Designing a minibinder against a BolA family transcriptional regulator

The target is a BolA family transcriptional regulator from Gammaproteobacteria, possibly one domain of the full protein: MDPQQIEAILNDNLPLSFVKADGDGSHFQVIAVGDCFDGVSRIKKQKMIYGPLQEHISSGALHALTIKTFTEAQWQKDKKLMFPDLG
The starting binder is a 93-residue minibinder: GKEKAKEILKIAIKLAEKVFRKYGKGMGKAEKKFKEMLDILLKKGASPAEYYLIFFKILDEVEKFPDIDKEELDRFEEKLFEAMEELEKAMLQ

Predicted starting complex, target first:
């Protein structure tokens, strides 16, 4: 499975303003931005990302996933400090 | 590794059991089901991501209690996330 497949699945299933996946074919890091995360507990944010990907996790196509989520406001505040290369 | 992951998931199941005893009719069958899921994943050599799915199923069962105190649910979710973070560290190192 590749990063572009992860991005497409998440964009199709969540109202995100931005998503970026990077990885080595089995271990992936995901940044997901959207106001759908506003007021949502940390464990539920993880569940929101894992849910659309569950079939690929169960099949073994997606081995490990590290997730960072942001509201739009938090993303605008933090992106230039944390992820200068995305900008 | 796998032994630390097993320990962490058993802790998460025990956190859910405390909530079920207070608000539910008991967790007997649910606890057995979660332990059986964990055993299956350990035997098949499951991916780190597959273990995280157990956390989400645990949360689903706890959220079904209509009269759970909001602050108690928040604390449970926080403790569950902390356990998930510990599992992530144990599986990815």
């Amino acid at each position: 499975m590749d990063p572009q497949q992860i991005e497409a699945i998440l964009n199709d299933n969540l109202p995100l303003s931005f998503v970026k996946a990077d990885g080595d074919g089995s271990h992936f890091q995901v940044i997901a931005v959207g106001d759908c995360f506003d007021g949502v507990s940390r464990i539920k944010k993880q569940k929101m990302i894992y849910g659309p990907l569950q079939e690929h996790i169960s099949s073994g196509a997606l081995h490990a996933l590290t997730i960072k989520t942001f509201t739009e406001a938090q993303w605008q505040k933090d992106k230039k400090l944390m992820f200068p290369d995305l900008g | 590794g796998k032994e630390k992951a097993k320990e962490i998931l058993k802790i998460a199941i025990k956190l859910a059991e405390k909530v079920f005893r207070k608000y539910g009719k008991g967790m007997g069958k649910a606890e057995k089901k979660f332990k059986e899921m964990l055993d299956i994943l350990l035997k098949k050599g499951a991916s780190p991501a597959e273990y995280y799915l157990i956390f989400f199923k645990i949360l689903d069962e706890v959220e079904k209690f209509p009269d759970i105190d909001k602050e108690e649910l928040d604390r449970f979710e926080e403790k569950l996330f902390e356990a998930m973070e510990e599992l992530e560290k144990a599986m990815l190192q």
Every structure and every outcome described here was computed by a structure prediction model, and none has been tested by experiment.

The first variant carried E63Q/E77D/E78F, on helices 3 and 4 of the binder, and was predicted to bind worse than the starting design, a plain loss. In the parent, E63 and E77 formed salt bridges with the target's K44, and E78 formed one with R42. Q63 kept only a hydrogen bond to K44. D77 still bonded to S41 and added hydrogen bonds to the backbone of R42 and I43, but lost its salt bridge, while F78 merely lay against R42. The likely reason is weaker charge pairing with a basic stretch of the target, though the three replacements cannot be separated. The starting design remained the parent.

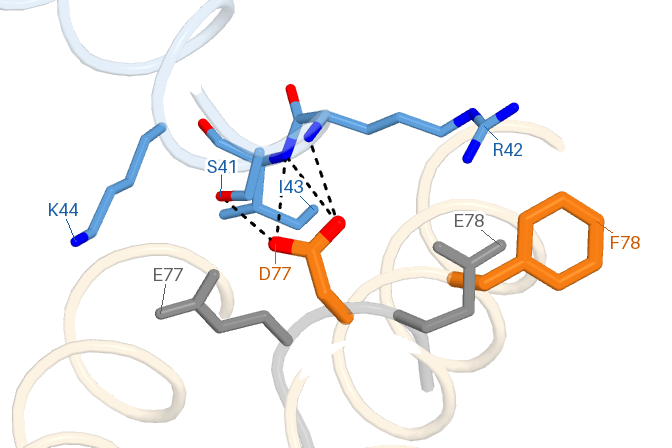
Replacements E77D and E78F near the target's S41, R42, I43 and K44, with the old side chains in gray, the new ones in orange and the target's residues in blue. Only one of the repeated predictions is pictured each time, with dashes for its possible hydrogen bonds; a bond that most other predictions lack is treated as absent in the text.

Next came E50Q/Y52S/M84L, with the first two on helix 3 and the third on helix 4. This variant was predicted to stabilize the complex, a plain gain, and became the parent. E50 had only packed against the target's I57; Q50 kept that contact and its side chain also hydrogen-bonded to the backbone of I57 and S58. S52 still touched Y50 despite its smaller size. L84 stayed on I43 and Q46 but lost M84's contact with Y50. Nearby, S47 gained a hydrogen bond to the backbone of H63, and L80 reached I43. The new polar contacts may explain the gain, but the shares of the three replacements are unknown.

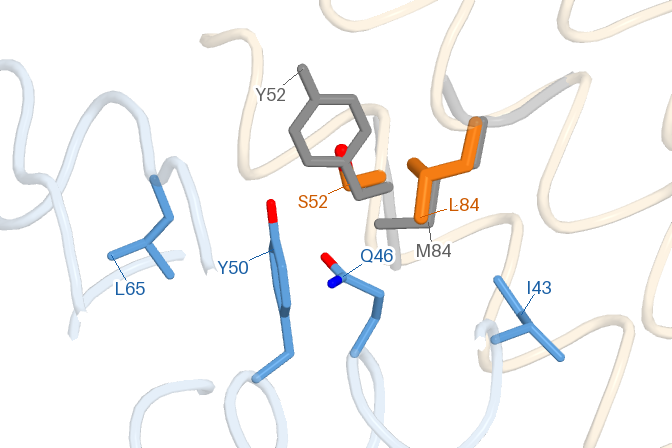
Replacements M84L and Y52S, shown with the target's I43, Q46, Y50 and L65.

On that parent, S47Y/L53F/F81Y altered the loop before helix 3, helix 3 itself and helix 4. The predicted strength was about the same, so the parent stood. Y47 gave up the side-chain hydrogen bond to the backbone of H63 but packed against G60 and H63. F53 kept L53's contacts with Q54 and I57 and added Y50. Y81 touched the same R42, I43 and Q46 as F81 had. P48 lost its contact with H63. Small gains and losses may have cancelled.

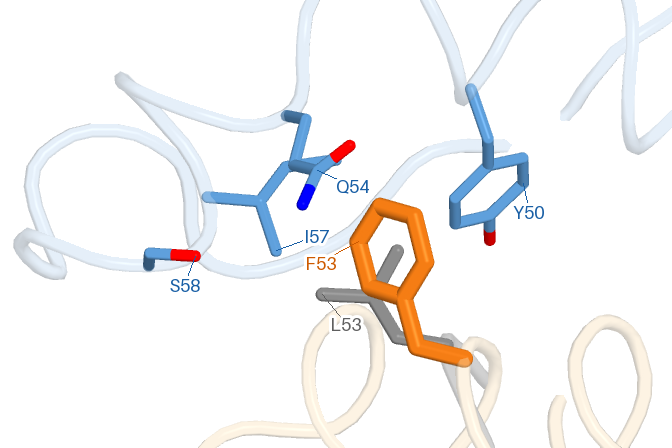
Replacement L53F, shown with the target's Y50, Q54, I57 and S58.

F81Y was then made alone, and no real change was predicted; the parent was kept. F81 sits on helix 4 against the target's R42, I43 and Q46, and Y81 packed on all three. Tyrosine keeps the aromatic ring and adds a hydroxyl, which probably explains why the contact survived without improving.

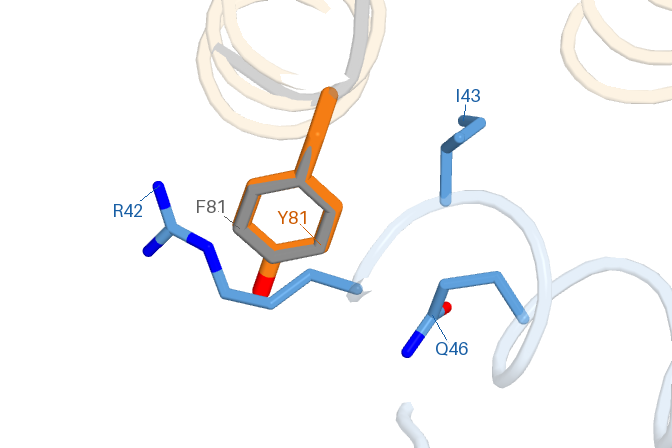
Replacement F81Y, shown with the target's R42, I43 and Q46.

The variant P48N/F56Q/L92Q was predicted to destabilize the complex, and the loss was large. The parent stayed. The model found no binding arrangement it could trust, so only the parent's contacts can be read. There, P48 packed on the target's H63 and A64, F56 covered I43, Q46, K47 and Y50, and L92, near the end of helix 4, made marginal contact with H27, A64 and T66. All three replacements put a polar side chain where a nonpolar one had been, which probably cost hydrophobic contact, but no single one can be blamed.

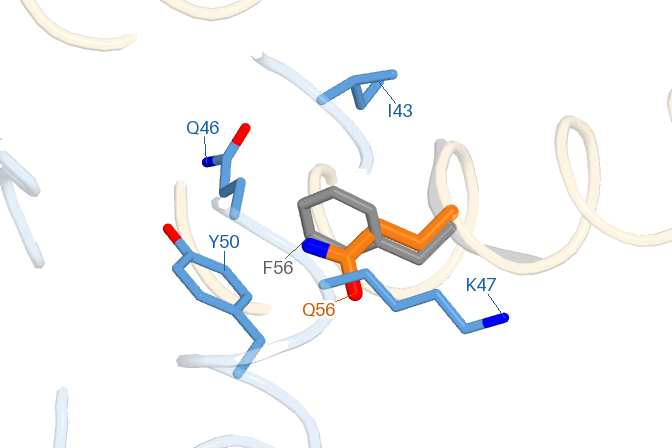
Replacement F56Q, shown with the target's I43, Q46, K47 and Y50.

A49W/S52I/E63Y, all on helix 3, gave another variant predicted to bind far worse than the parent, which was retained. W49 picked up contacts with the target's Y50, H63, A64 and L65 and a side-chain hydrogen bond to the backbone of H63. It lost A49's contact with I57 and the backbone-to-backbone hydrogen bond with H63. I52 still packed on Y50, while Y63 packed on K44 in place of salt bridges to K44 and K47. S47 and P48 both came away from H63. The bulk of tryptophan may have disturbed this close-fitting region, although the lost charge at position 63 may also have mattered.

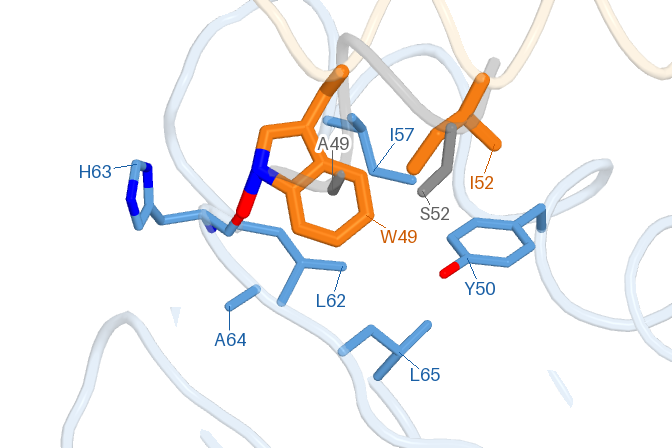
Replacements A49W and S52I, shown with the target's Y50, I57, L62, H63, A64 and L65.

L84F, a single replacement on helix 4, was predicted to bind better than the parent, a plain gain, and was carried forward. L84 had packed on the target's I43 and Q46; F84 held both and also reached Y50. The larger aromatic side chain probably covers more of this surface, and here the gain belongs to one replacement.

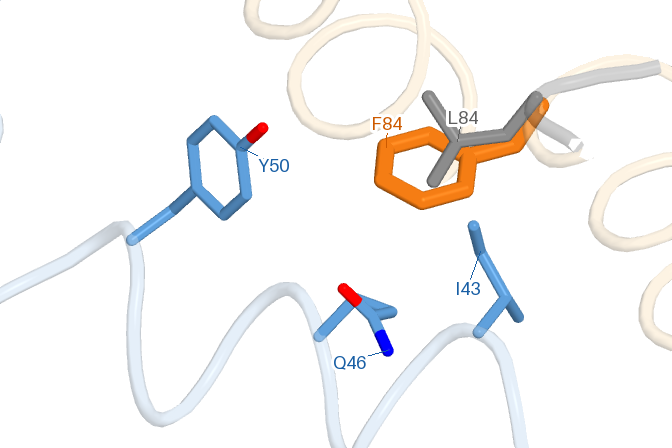
Replacement L84F, shown with the target's I43, Q46 and Y50.

With F84 in the parent, L53N/E63K/E77A was tried on helices 3 and 4. A large predicted loss followed, and the parent was unchanged. No reliable binding arrangement emerged. In the parent, L53 packed on the target's Q54 and I57, E63 formed a salt bridge with K44, and E77 bonded to S41 and paired with K44. The variant removed a nonpolar contact and one acid, and turned another acid into a base facing a lysine. Charge repulsion is a plausible contributor, but the replacements were not separated.

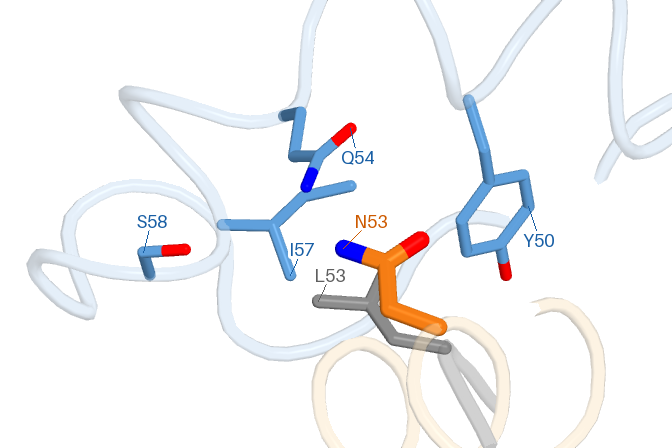
Replacement L53N, shown with the target's Y50, Q54, I57 and S58.

I11K/K79E/F81Y came out about level with the parent in predicted strength and was not carried forward. I11 on helix 1 and K79 on helix 4 had no lasting contact with the target, and neither did K11 or E79. Y81 kept F81's contacts with R42, I43 and Q46, and E63 added a salt bridge with K47. Changes away from the interface would be expected to matter little to binding, which fits this result.

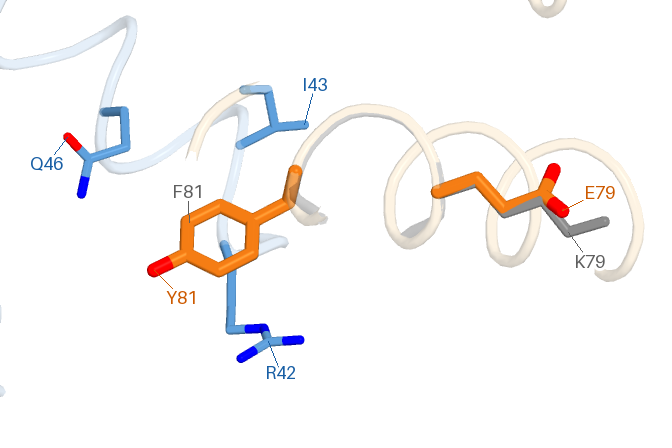
Replacements F81Y and K79E, shown with the target's R42, I43 and Q46.

F81Y was also made by itself in the parent with F84. It was predicted to bind about equally well, and the parent stayed in place. Y81 packed on the target's R42, I43 and Q46 just as F81 did, and E63 gained a salt bridge with K47. The shared aromatic ring probably accounts for the similar result.

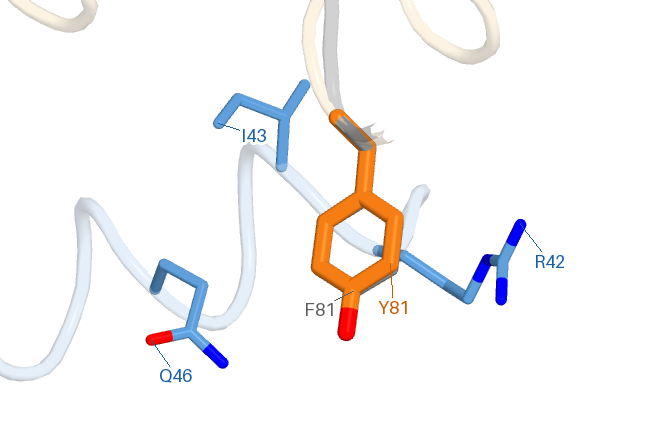
Replacement F81Y in the parent carrying F84, shown with the target's R42, I43 and Q46.

E78D, on helix 4, left the predicted strength essentially where it was, so the parent was kept. D78 preserved the salt bridge with the target's R42, and E63 gained one with K47. Aspartate is shorter than glutamate but carries the same negative charge, which is probably what this position needs opposite an arginine.

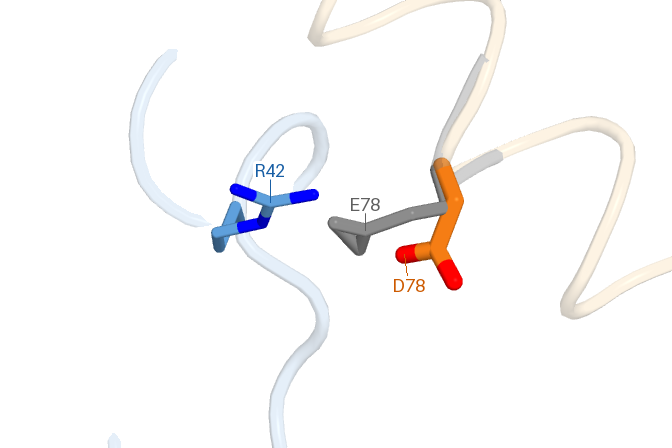
Replacement E78D, shown with the target's R42.

F56L, in the middle of helix 3, was predicted to destabilize the complex, a plain loss, and was dropped. L56 still touched the same four target residues as F56: I43, Q46, K47 and Y50. L53 even gained contact with Y50, and E63 with K47. The list of contacts therefore does not explain the loss; a smaller side chain without an aromatic ring may simply cover this surface less well.

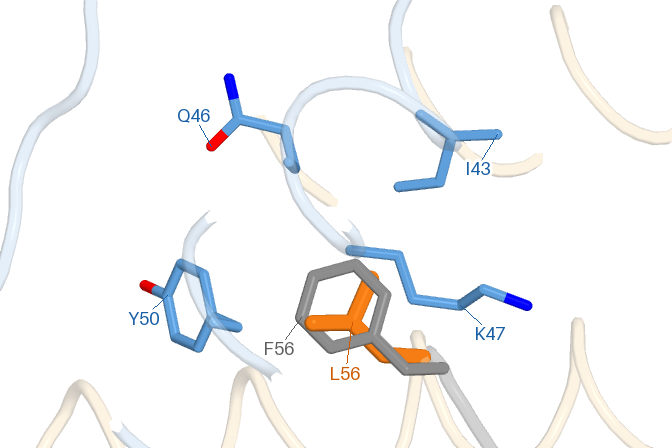
Replacement F56L, shown with the target's I43, Q46, K47 and Y50.

P48V/L59N/E77L spanned helices 3 and 4 and was predicted to bind far worse, leaving the parent as it was. Again the model settled on no dependable arrangement. In the parent, P48 lay against the target's H63 and A64, L59 against I43 and K44, and E77 bonded to S41 and formed a salt bridge with K44. Swapping a nonpolar side chain for a polar one at 59, and an acid for a nonpolar one at 77, probably mismatched the surface, though the share of each is unknown.

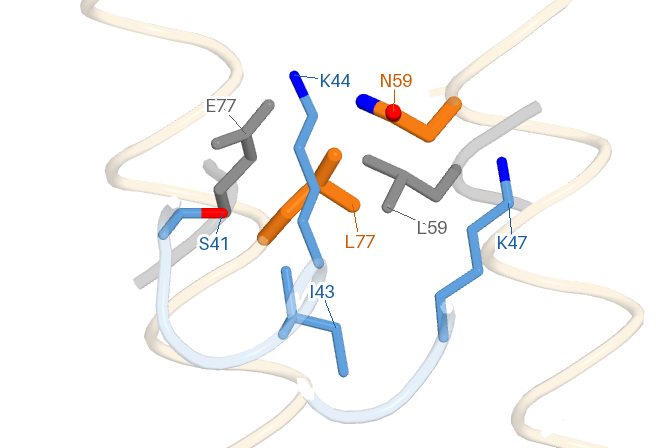
Replacements E77L and L59N laid onto the earlier design's pose, with the target's S41, I43, K44 and K47.

L59S tested that helix 3 position alone, and a plain predicted loss was the result. The parent remained. L59 had packed on the target's I43 and K44, whereas S59 made no lasting contact, although E63 moved onto K44. Serine is small and polar, so the loss of nonpolar contact is the likely cause.

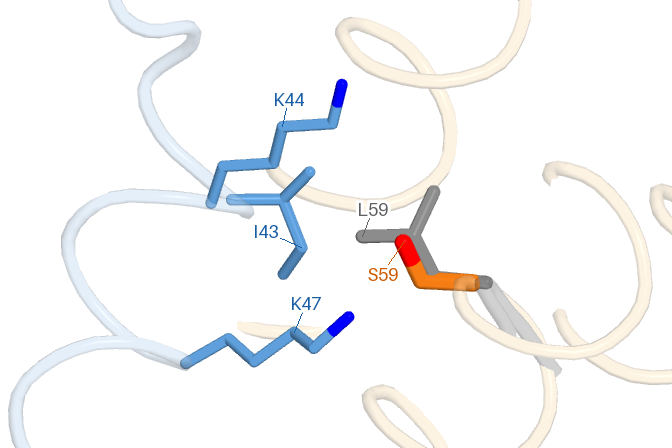
Replacement L59S, shown with the target's I43, K44 and K47.

L53P, also on helix 3, was predicted to bind worse, again by a plain margin, and the parent was retained. L53 had packed on the target's Q54 and I57; P53 only grazed Q54. S52 gained a hydrogen bond to Y50, evidently not enough to compensate. Proline fits poorly within a helix, so both a disturbed backbone and the missing contact may have contributed.

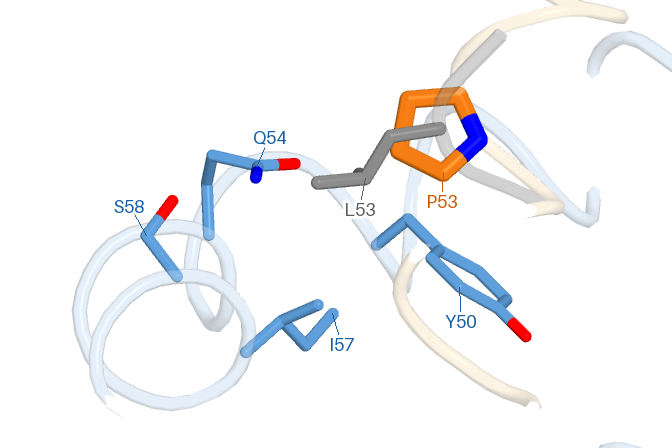
Replacement L53P, shown with the target's Y50, Q54, I57 and S58.

Q50I/L80W/F81M, on helices 3 and 4, brought a large predicted loss and did not displace the parent. I50 still packed on the target's I57 but could not keep Q50's hydrogen bonds to the backbone of I57 and S58. W80 made less of I43 than L80 had, while M81 kept F81's three contacts. E63 lost its salt bridge with K44, and E77 lost its bonds to S41 and K44; E85 gained a salt bridge with R42. Lost polar and charged contacts probably outweighed that gain, but no one replacement can be singled out.

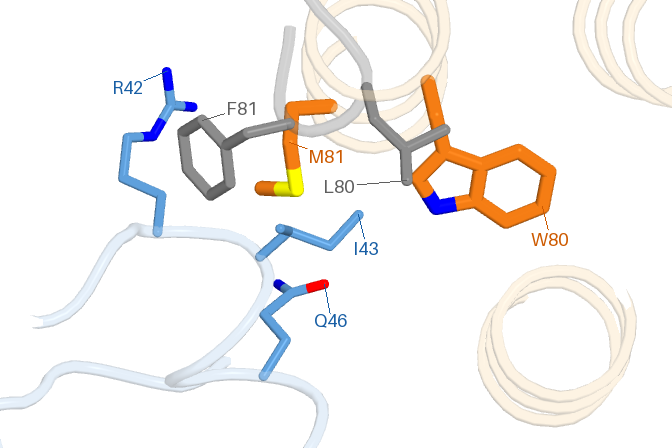
Replacements F81M and L80W, shown with the target's R42, I43 and Q46.

P48A/F81Y/E88Q was predicted to stabilize the complex, a plain gain, and became the new parent. A48 gave up P48's packing on the target's H63 and A64 but formed a backbone-to-backbone hydrogen bond with H63. Y81 kept its three contacts. E88 had touched L65, T66 and I67 only marginally, and Q88 did much the same with Y50 and L65. A49 now packed on H63, and L92 on A64. Alanine is free of proline's backbone constraint, which may have helped. F81Y had made no difference alone, so the gain more likely came from the other two replacements or from the combination.

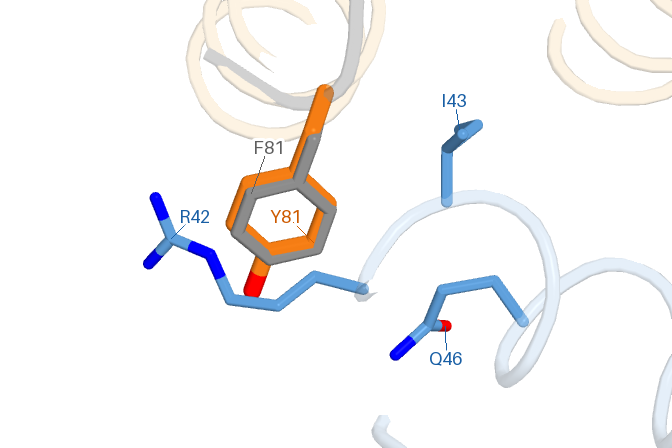
Replacement F81Y in the variant that also carries P48A and E88Q, shown with the target's R42, I43 and Q46.

V19T/M27S/E63Q was predicted to bind about as well as this newest parent, which was kept. V19 on helix 1 and M27 in a loop made no lasting contact with the target before or after replacement. E63 had formed salt bridges with K44 and K47, and Q63 touched both only lightly. The cost of losing that charge may be small here, perhaps because other acids remain nearby.

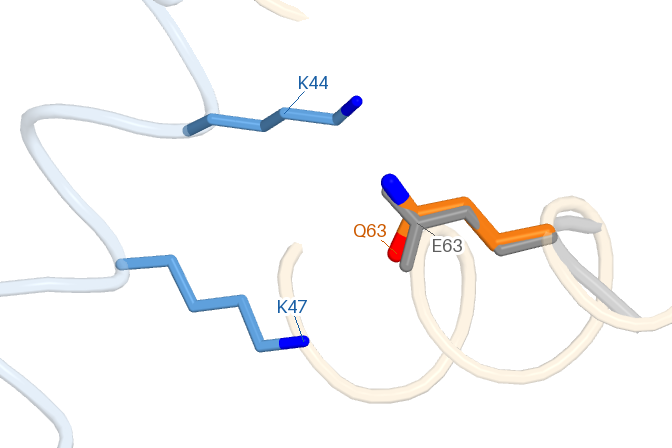
Replacement E63Q, shown with the target's K44 and K47.

The best design was therefore the parent carrying P48A, E50Q, Y52S, F81Y, M84F and E88Q relative to the start, and it was predicted to bind far better than the starting design: GKEKAKEILKIAIKLAEKVFRKYGKGMGKAEKKFKEMLDILLKKGASAAQYSLIFFKILDEVEKFPDIDKEELDRFEEKLYEAFEELQKAMLQ

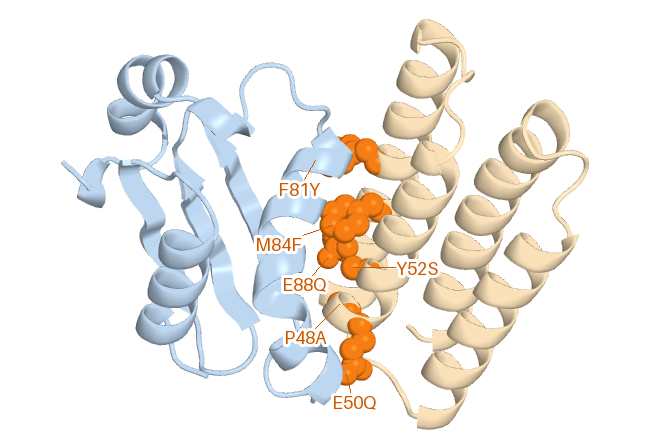
The whole complex, with the target in pale blue, the binder in pale orange and the side chains that differ from the start as orange spheres.

The predictions favor a binder that lays helices 3 and 4 over the target's I43, Q46 and Y50 with large nonpolar side chains. Phenylalanine is the best choice tried at 56 and 84, and either phenylalanine or tyrosine serves at 81. Positions 53 and 59 call for leucine: proline at 53 and serine at 59 each cost predicted binding alone, although phenylalanine at 53 was tolerated in a combination.

Around this core, the target's R42, K44 and K47 favor acids. At 78, aspartate and glutamate did equally well. Glutamate is the safer choice at 77, where every alternative appeared in a losing combination. At 63, glutamate is reasonable but perhaps not essential, since glutamine was tolerated in one combination; lysine and tyrosine appeared only in variants with large losses. D60 pairs with K47 and was never varied.

Near I57, S58 and H63, the predictions lean toward small or polar side chains: alanine at 48 and 49, glutamine at 50 and serine at 52. This advice is less certain, because these positions changed only in combinations. The things to avoid are polar replacements in the nonpolar core, proline within helix 3 and, more tentatively, tryptophan at 49 and the loss or reversal of several acids at once.